# Design review: a nanobody against a bacterial phosphopantetheine attachment site

The starting design was a 123-residue nanobody (VHH), modelled against the helices and loops of a bacterial phosphopantetheine attachment site domain.

Target sequence: MRGSKPLADAERTQTEAAITALVSRALGDPQQPKPQPHDEFRALGLDSQSLVALIATVERQFGIQFGLDTPPEAFASIAQLTDEVRRLSSAQIAN

Starting nanobody: QVQLQESGGGLVQAGGSLRLSCAASGRTSSLLKIGWFRQAPGKEREFVTAIGSSDSSANYADSVKGRFTISRDNAKNTAYLQMNSLKPEDTAVYYCAGLVILPGGPSSSPVYWGQGTQVTVSS

The predicted pose of the binder on its target:
Amino acid sequence: MRGSKPLADAERTQTEAAITALVSRALGDPQQPKPQPHDEFRALGLDSQSLVALIATVERQFGIQFGLDTPPEAFASIAQLTDEVRRLSSAQIAN
Amino acid sequence: QVQLQESGGGLVQAGGSLRLSCAASGRTSSLLKIGWFRQAPGKEREFVTAIGSSDSSANYADSVKGRFTISRDNAKNTAYLQMNSLKPEDTAVYYCAGLVILPGGPSSSPVYWGQGTQVTVSS
């Protein structure tokens, strides 16, 4: 057990696992190895239409919306997408 | 690879309405979000609104909430901005913007821009 925030680590792992499962479904090939968090989506063979559908599914599942100002690297891999999803989900409410 | 064309701008009196259109063409299957920014003379370009692929995915800048409504016709690859209760401070060039997702990586900006359409609200 490591880290000074064990609950935050568990939440990130859950988010990453959920996104990994969505990516696996989008790839659709049970013979391929499980995609790894730092695998780039282009190297996994996702085309742009499949990636757009994946991102739209992520928005619905996590109750978030990616803005027009989203850094382009946020859509490059499972790990980068997980970081952006967590950032958007945990954004503090400003009064 | 994606081209955006705005239309519907013009001159309107305060309290009036306009409807802007943004027609997308090219590789529109890569287009995740479509929306508008605006730029008034001497000011920074500012976010107005955007919409994704679902009906509930619209968001708005605070300054336009309740007055502006964005919608999207995916069959026509076109977004519409209904602007009601217009104020002189809404006067600006309105730019359509599209967020494009490409699997080839983030080597350039993922946002495509239209040429802009002028909206002028007289008092």

Numbering runs sequentially along each chain and follows no antibody scheme. In the nanobody's CDR1, Leu32 rested on target Ile55, while Lys33 formed a salt bridge with target Glu59 and a hydrogen bond to the backbone of target Phe66. Framework Phe37 and CDR2 Ala50 met target Leu68. In CDR3, Leu99 lay against target Phe75, Ile101 against target Leu51 and Phe75, and Pro103 against target Arg42, Asp47 and Ser48. Binder Pro106 and Pro110 both reached target Pro72.

All structures and outcomes here come from computed predictions, not from measurements.

## Step 1: S30N+A97T+G98S+I101S

Binder Ile101 had packed against target Leu51 and Phe75, whereas Ser30 only grazed target Ser48 and Val52, and Ala97 and Gly98 brushed target Leu68. The modelled interface deteriorated sharply, and the starting design remained the template, the best design so far. No reliable pose emerged. Losing the hydrophobic side chain at 101 is a plausible cause, though it was not isolated.

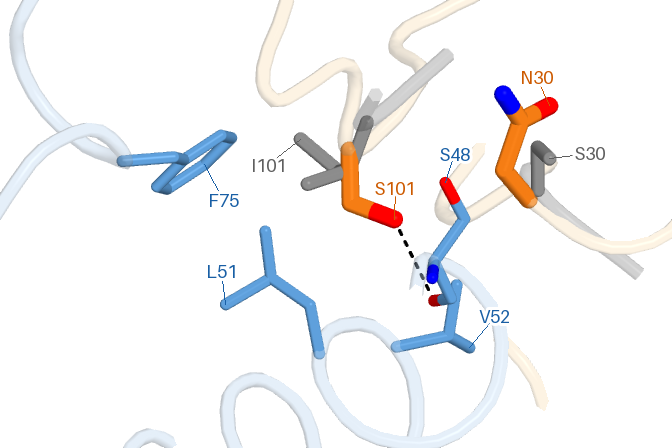
I101S and S30N beside target Ser48, Leu51, Val52 and Phe75, with old side chains gray, new ones orange and target residues blue. In every panel, a dashed line is a polar contact in that particular model; the text goes by what most predictions agree on, which may be fewer bonds.

## Step 2: S29F+S30H+L32M+I101N

These mutations replaced two binder serines skimming target Ser48 and Val52, along with Leu32 on target Ile55 and Ile101 on target Leu51 and Phe75. They were predicted to diminish binding and were dropped. The variant could not be placed with confidence. Asparagine's polar amide may have been a poor match for the nonpolar surface beneath position 101.

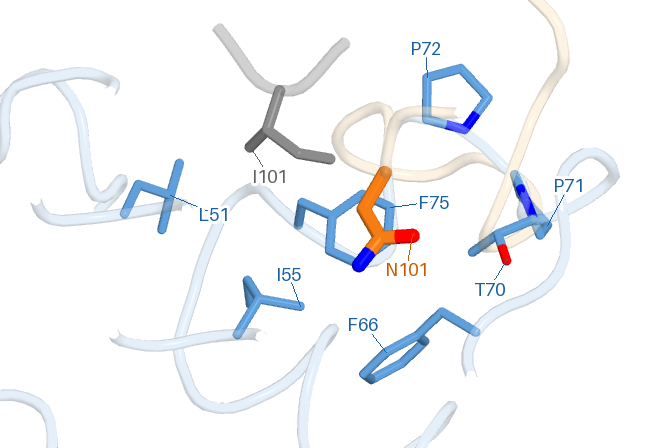
I101N, overlaid on the earlier pose, near target Leu51, Ile55, Phe66 and Phe75.

## Step 3: I101L+P103L

Binder Ile101 had covered target Leu51 and Phe75, and Pro103 had met target Arg42, Asp47 and Ser48. The pair was predicted to be tolerated, with essentially no change, so the template stayed.

Leu101 added target Val52 and Ile55, Leu103 added target Phe41, Leu46 and Leu51, and the binder's Gly105 backbone hydrogen-bonded to target Arg42. The contacts do not explain why this wider coverage brought no gain.

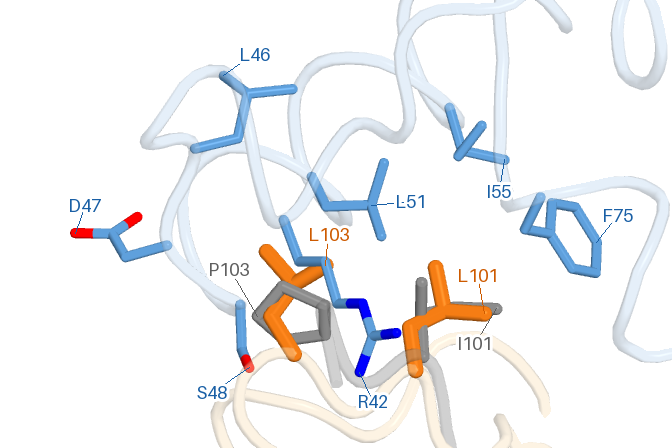
P103L and I101L among target Arg42, Leu46, Leu51, Ile55 and Phe75.

## Step 4: S57V+G104K+P110F+V111Y

Binder Pro110 had rested on target Pro72, while Ser57, Gly104 and Val111 made glancing contact with target Gln65, Arg42 and Leu68, respectively. The set was expected to hurt badly and was discarded. No dependable pose was found. Replacing a glycine and a proline with bulky residues may have altered the shape of CDR3.

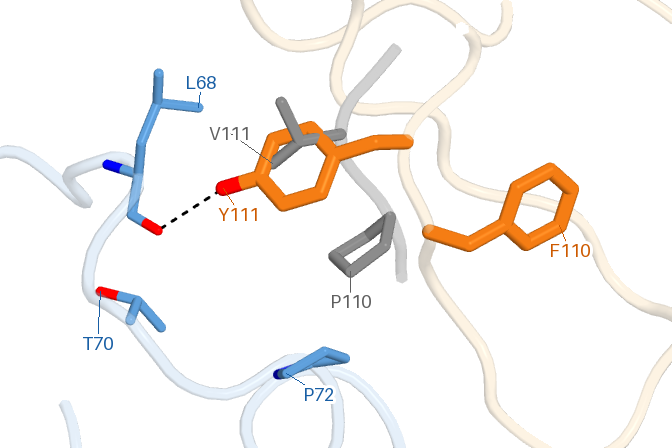
V111Y and P110F near target Leu68, Thr70 and Pro72.

## Step 5: G35A

Binder Gly35, with no side chain, had scarcely reached target Leu68. With alanine there, the modelled interface improved, and this variant became the template.

Ala35 packed against target Leu68, and binder Leu99 now did too. The added methyl group probably filled a small gap beside the target leucine, giving it a snugger nonpolar seat. As the only mutation, G35A can take the credit.

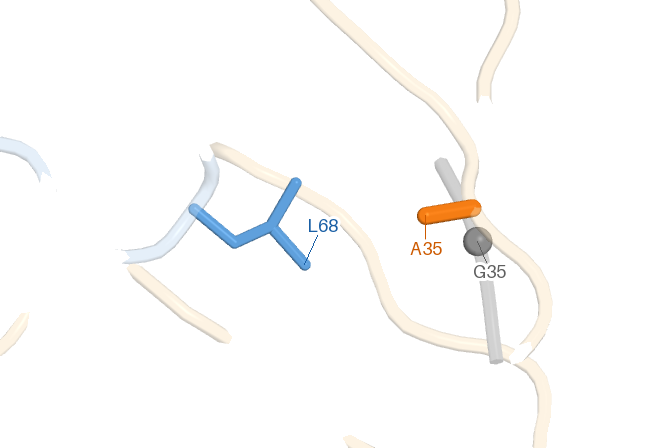
G35A next to target Leu68.

## Step 6: L32W

Binder Leu32 had lain against target Ile55. Tryptophan was predicted to be severely damaging and was not kept. This mutation alone left the nanobody without a credible pose. Both residues are hydrophobic, so the likely problem was shape: the broad, rigid indole may not fit against the target helix.

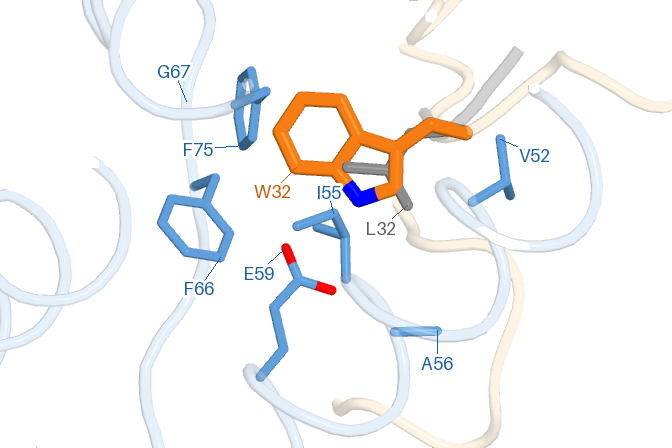
L32W with target Val52, Ile55, Ala56, Glu59 and Phe66.

## Step 7: L99P+I101M

In the template, Leu99 touched target Leu68 and Ile101 touched target Leu51 and Phe75. Predicted binding diminished greatly, and the template was retained. The model settled on no trustworthy arrangement. Proline restricts the backbone and lacks an amide hydrogen, so it may have distorted the base of CDR3, although methionine could also have contributed.

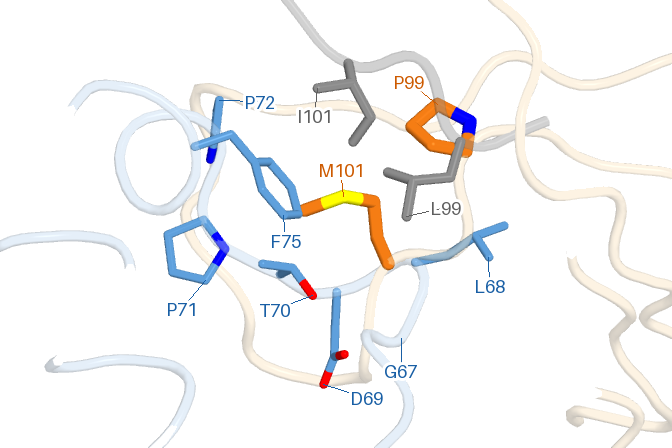
I101M and L99P, superimposed on the earlier pose, near target Leu68, Pro72 and Phe75.

## Step 8: S29F+K33Q

Binder Ser29 had skimmed target Ser48, Gln49 and Val52. Lys33 had held the salt bridge to target Glu59 and hydrogen bonds to target Gln65 and the Phe66 backbone. This pair was expected to hurt severely and was set aside. Its placement was uncertain. Neutral glutamine cannot form a salt bridge, which suggests a cause without excluding a role for phenylalanine.

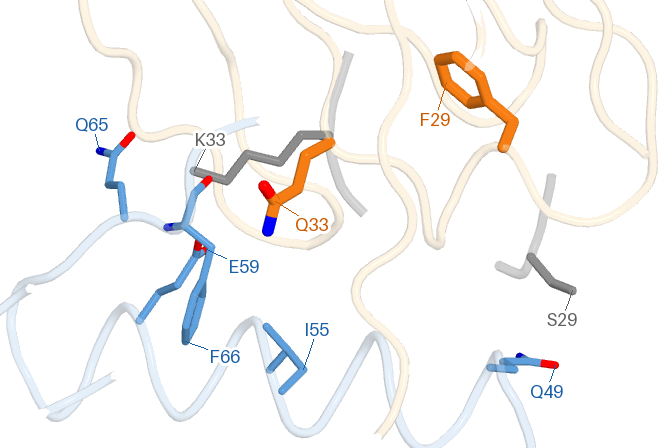
K33Q and S29F, laid over the earlier pose, with target Gln49, Glu59, Gln65 and Phe66.

## Step 9: L32I+A97V+G105V+P110I

Binder Leu32 and Pro110 had sat on target Ile55 and Pro72, respectively. Ala97 grazed target Leu68, and Gly105 had no consistent partner. The modelled interface deteriorated steeply, and none of the mutations was kept. With no reliable pose, the cause is unclear, though all the new residues branch close to the backbone and may have constrained it.

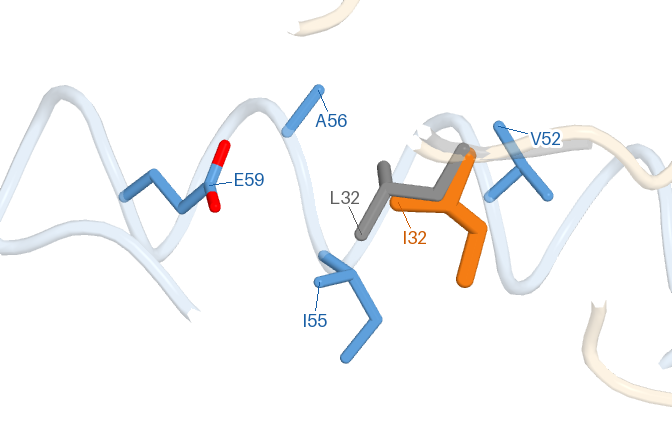
L32I, placed on the earlier pose, beside target Val52, Ile55, Ala56 and Glu59.

## Step 10: S57R+I101L

Binder Ser57 had brushed target Gln65, and Ile101 had contacted target Leu51 and Phe75. The mutations were predicted to boost binding, and both entered the template.

Leu101 kept those partners, added target Val52 and Ile55, and hydrogen-bonded through its backbone to target Ser48. Arg57 only lightly touched target Glu59, Arg60 and Gln65. Leucine, branching farther from the backbone, may spread better across this hydrophobic patch. However, it had also been part of the neutral pair in step 3, so neither mutation can be credited alone.

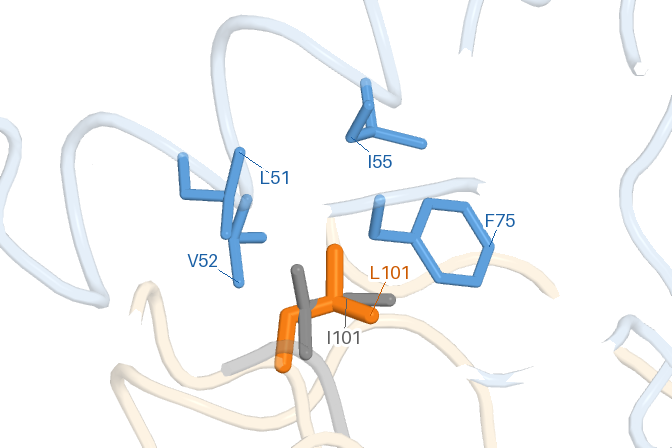
I101L against target Leu51, Val52, Ile55 and Phe75.

## Step 11: S30N+K33R+A35G+D55S

Binder Lys33 had bonded to target Glu59, Gln65 and Phe66, and Ala35 had met target Leu68. Ser30 grazed target Ser48 and Val52, while binder Asp55 had no stable contact. The combination was predicted to be highly damaging and was rejected.

Arg33 lay against target Gln65 and Phe66 and kept the hydrogen bond to the latter's backbone, but the salt bridge disappeared. Gly35 and Leu99 lost their packing on target Leu68, although binder Ala50 picked it up. Asn30 and Ser55 made only marginal contacts. Undoing G35A and losing the charge pair probably both mattered.

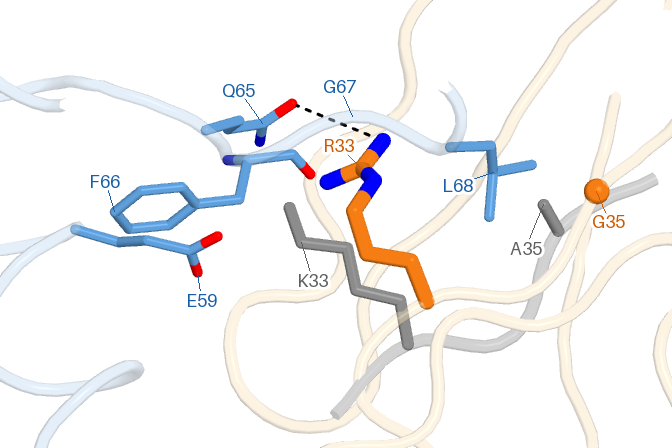
K33R and A35G with target Glu59, Gln65, Phe66 and Leu68.

## Step 12: L99I

Binder Leu99 had rested against target Leu68. Exchanging it for its isomer made the modelled interface deteriorate greatly, so leucine stayed.

Ile99 contacted target Gly67 and Leu68, and binder Trp113 also reached that leucine, but binder Ala35 lost its packing there. The shifted branch may have displaced target Leu68 from its seat, a loss that new contacts apparently could not offset.

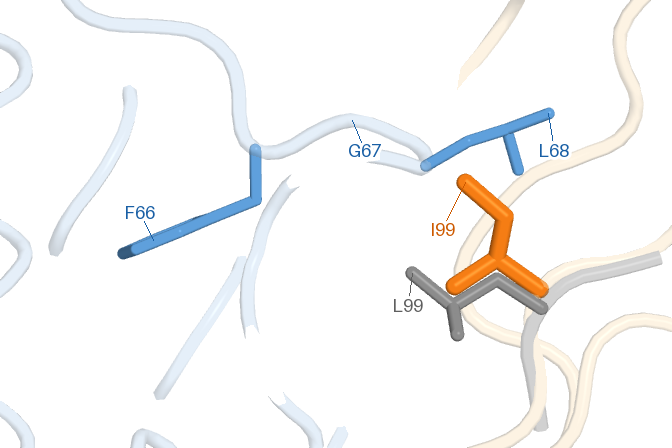
L99I beside target Phe66, Gly67 and Leu68.

## Step 13: K33R+P103L

Binder Lys33 had engaged target Glu59, Gln65 and Phe66. In this template, Pro103 covered target Phe41, Arg42, Leu46, Asp47, Ser48 and Leu51, sharing a backbone hydrogen bond with Arg42. The pair was expected to hurt and was not adopted.

Arg33 kept the salt bridge but lacked the hydrogen bond to target Gln65. Leu103 lost target Leu46 and the bond to Arg42, and binder Leu101 lost its bond to target Ser48. The missing hydrogen bonds may account for the decline.

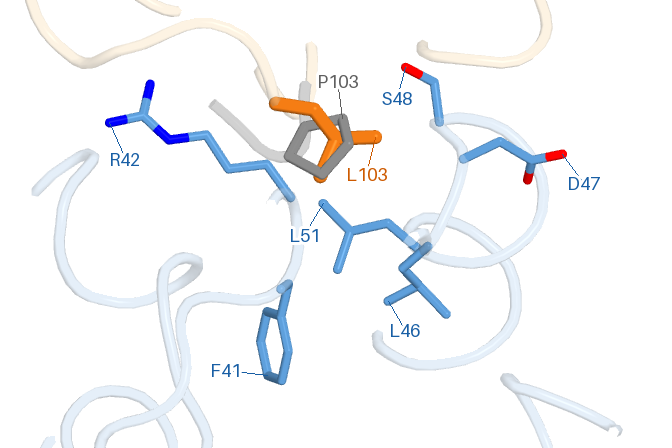
P103L among target Phe41, Arg42, Leu46, Asp47, Ser48 and Leu51.

## Step 14: S30V+L32R+A35I+L99P

Binder Leu32 had contacted target Ile55, Ala35 and Leu99 had shared target Leu68, and Ser30 had skirted target Ser48 and Val52. The set was predicted to diminish binding drastically, leaving the template unchanged. No convincing pose remained. Charge at 32, bulk at 35 and proline at 99 could each have disrupted hydrophobic packing.

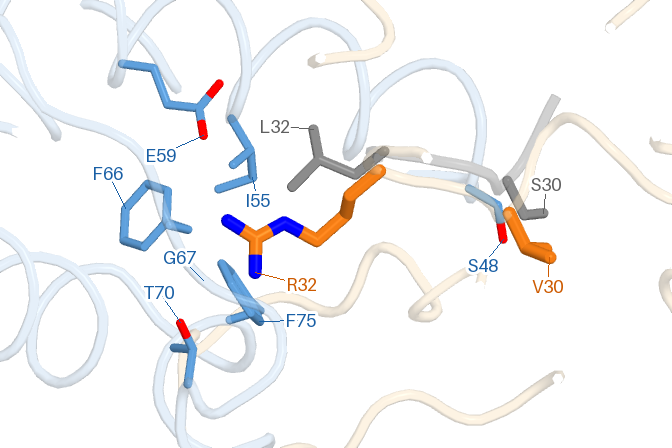
L32R and S30V, overlaid on the earlier pose, near target Ser48, Ile55, Glu59 and Phe66.

## Step 15: L32I+P103L

Binder Leu32 had sat on target Ile55, and Pro103 on the patch around target Arg42 and Leu46. These mutations were predicted to be very damaging and were dropped.

Ile32 met target Val52 instead of Ile55, and Leu103 again lost target Leu46 and the bond to Arg42. Hydrogen bonds from binder Lys33 to target Gln65 and from binder Leu101 to target Ser48 also vanished. Isoleucine may have shifted CDR1 along the helix, but it was never tested alone.

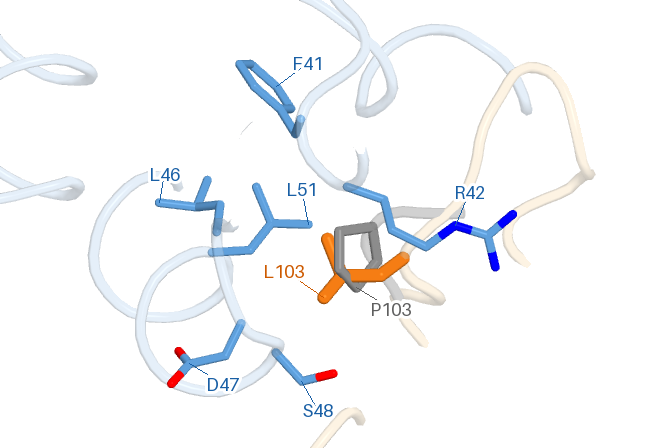
P103L with target Phe41, Arg42, Asp47, Ser48 and Leu51.

## Step 16: L102D+P103L+G104D+S108P

Binder Leu102 had grazed target Ser48 and Leu51, and Pro103 had occupied the patch around target Leu46. The backbones of Pro103 and Gly104 bonded to target Arg42, while Ser108 had no lasting contact. The set was predicted to be advantageous and was carried into the template.

Leu103 packed against target Phe41, Leu46, Asp47 and Leu51, and its backbone bonded to target Ser48. Binder Gly105 took over the bond to target Arg42, Pro108 met target Pro72, and Ser109 reached target Phe75. The aspartates made little or no contact. They may have favored facing solvent while Pro108 stiffened the loop, helping seat a leucine that had brought no gain in earlier combinations.

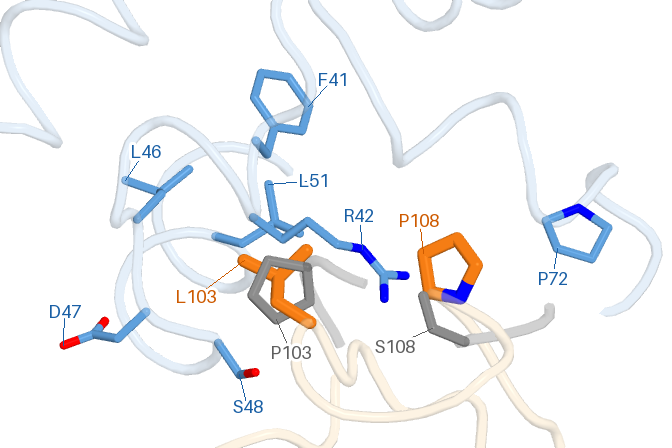
P103L and S108P with target Phe41, Arg42, Leu46, Ser48, Leu51 and Pro72.

## Step 17: L31V+K33R+N59T+L101W

Binder Leu101 had spanned target Leu51, Val52, Ile55 and Phe75, and Lys33 had bonded to target Glu59 and Phe66. Binder Leu31 and Asn59 brushed target Val52 and Gln65, respectively. The modelled interface deteriorated severely, and the template stood. The variant had no well-defined placement. Tryptophan may have overfilled the space at 101, though K33R had also accompanied earlier declines.

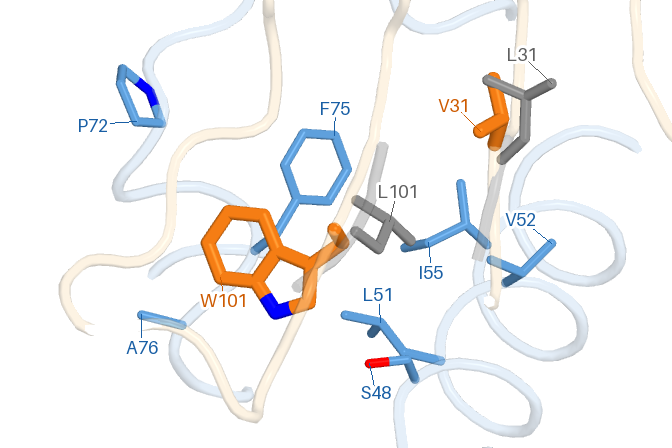
L101W and L31V near target Leu51, Val52, Ile55 and Phe75.

## Step 18: A97D

Binder Ala97 had only just reached target Leu68. Aspartate was expected to hurt greatly and was not retained.

Asp97 pressed against target Leu68, and binder Asp102 gained a hydrogen bond to target Ser48. Meanwhile, Leu103 lost target Phe41, Gly105 its bond to target Arg42, and Pro108 its contact with target Pro72. A carboxylate beside a nonpolar side chain was probably costly and may have unsettled CDR3 from its base.

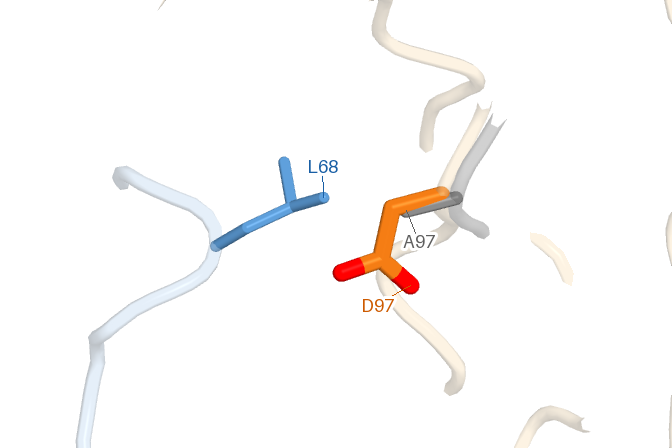
A97D next to target Leu68.

## The final design and what the target wants

The best design came from step 16 and carried G35A+S57R+I101L+L102D+P103L+G104D+S108P. Its interface was confidently predicted and greatly improved over the start.

Final nanobody: QVQLQESGGGLVQAGGSLRLSCAASGRTSSLLKIAWFRQAPGKEREFVTAIGSSDSRANYADSVKGRFTISRDNAKNTAYLQMNSLKPEDTAVYYCAGLVLDLDGPSPSPVYWGQGTQVTVSS

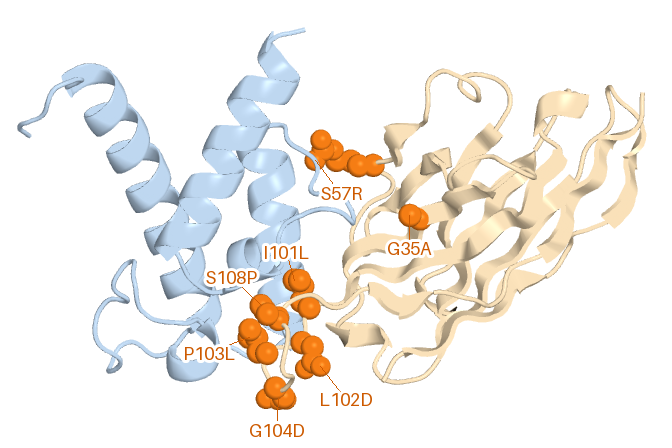
The whole final complex, with the target pale blue, the binder pale orange and side chains that differ from the start as orange spheres.

Around target Leu68, the predictions favor a close nonpolar fit from binder Ala35, Phe37 and Leu99, with a small, uncharged residue at 97. Along the target helix, they favor leucine at binder position 32 against target Val52 and Ile55, and at 101 across target Leu51, Val52, Ile55 and nearby Phe75.

The favored polar anchor is binder Lys33, bonded to target Glu59 and the Phe66 backbone, although its replacements were only tested alongside other mutations. In the final model, binder Arg57 added a hydrogen bond to the target's Glu59 backbone, and the CDR3 backbone bonded to target Arg42 and Ser48. Leu103, on target Phe41 and Leu46, was favored only together with binder Asp102, Asp104 and Pro108.

The clearest things to avoid, each tested alone, are tryptophan at binder position 32, isoleucine at 99 and aspartate at 97. Combined mutations also argue, less firmly, against proline at 99 and polar or very large side chains at 101. Overall, the predictions favor modest, well-fitted hydrophobic side chains, down to where they branch.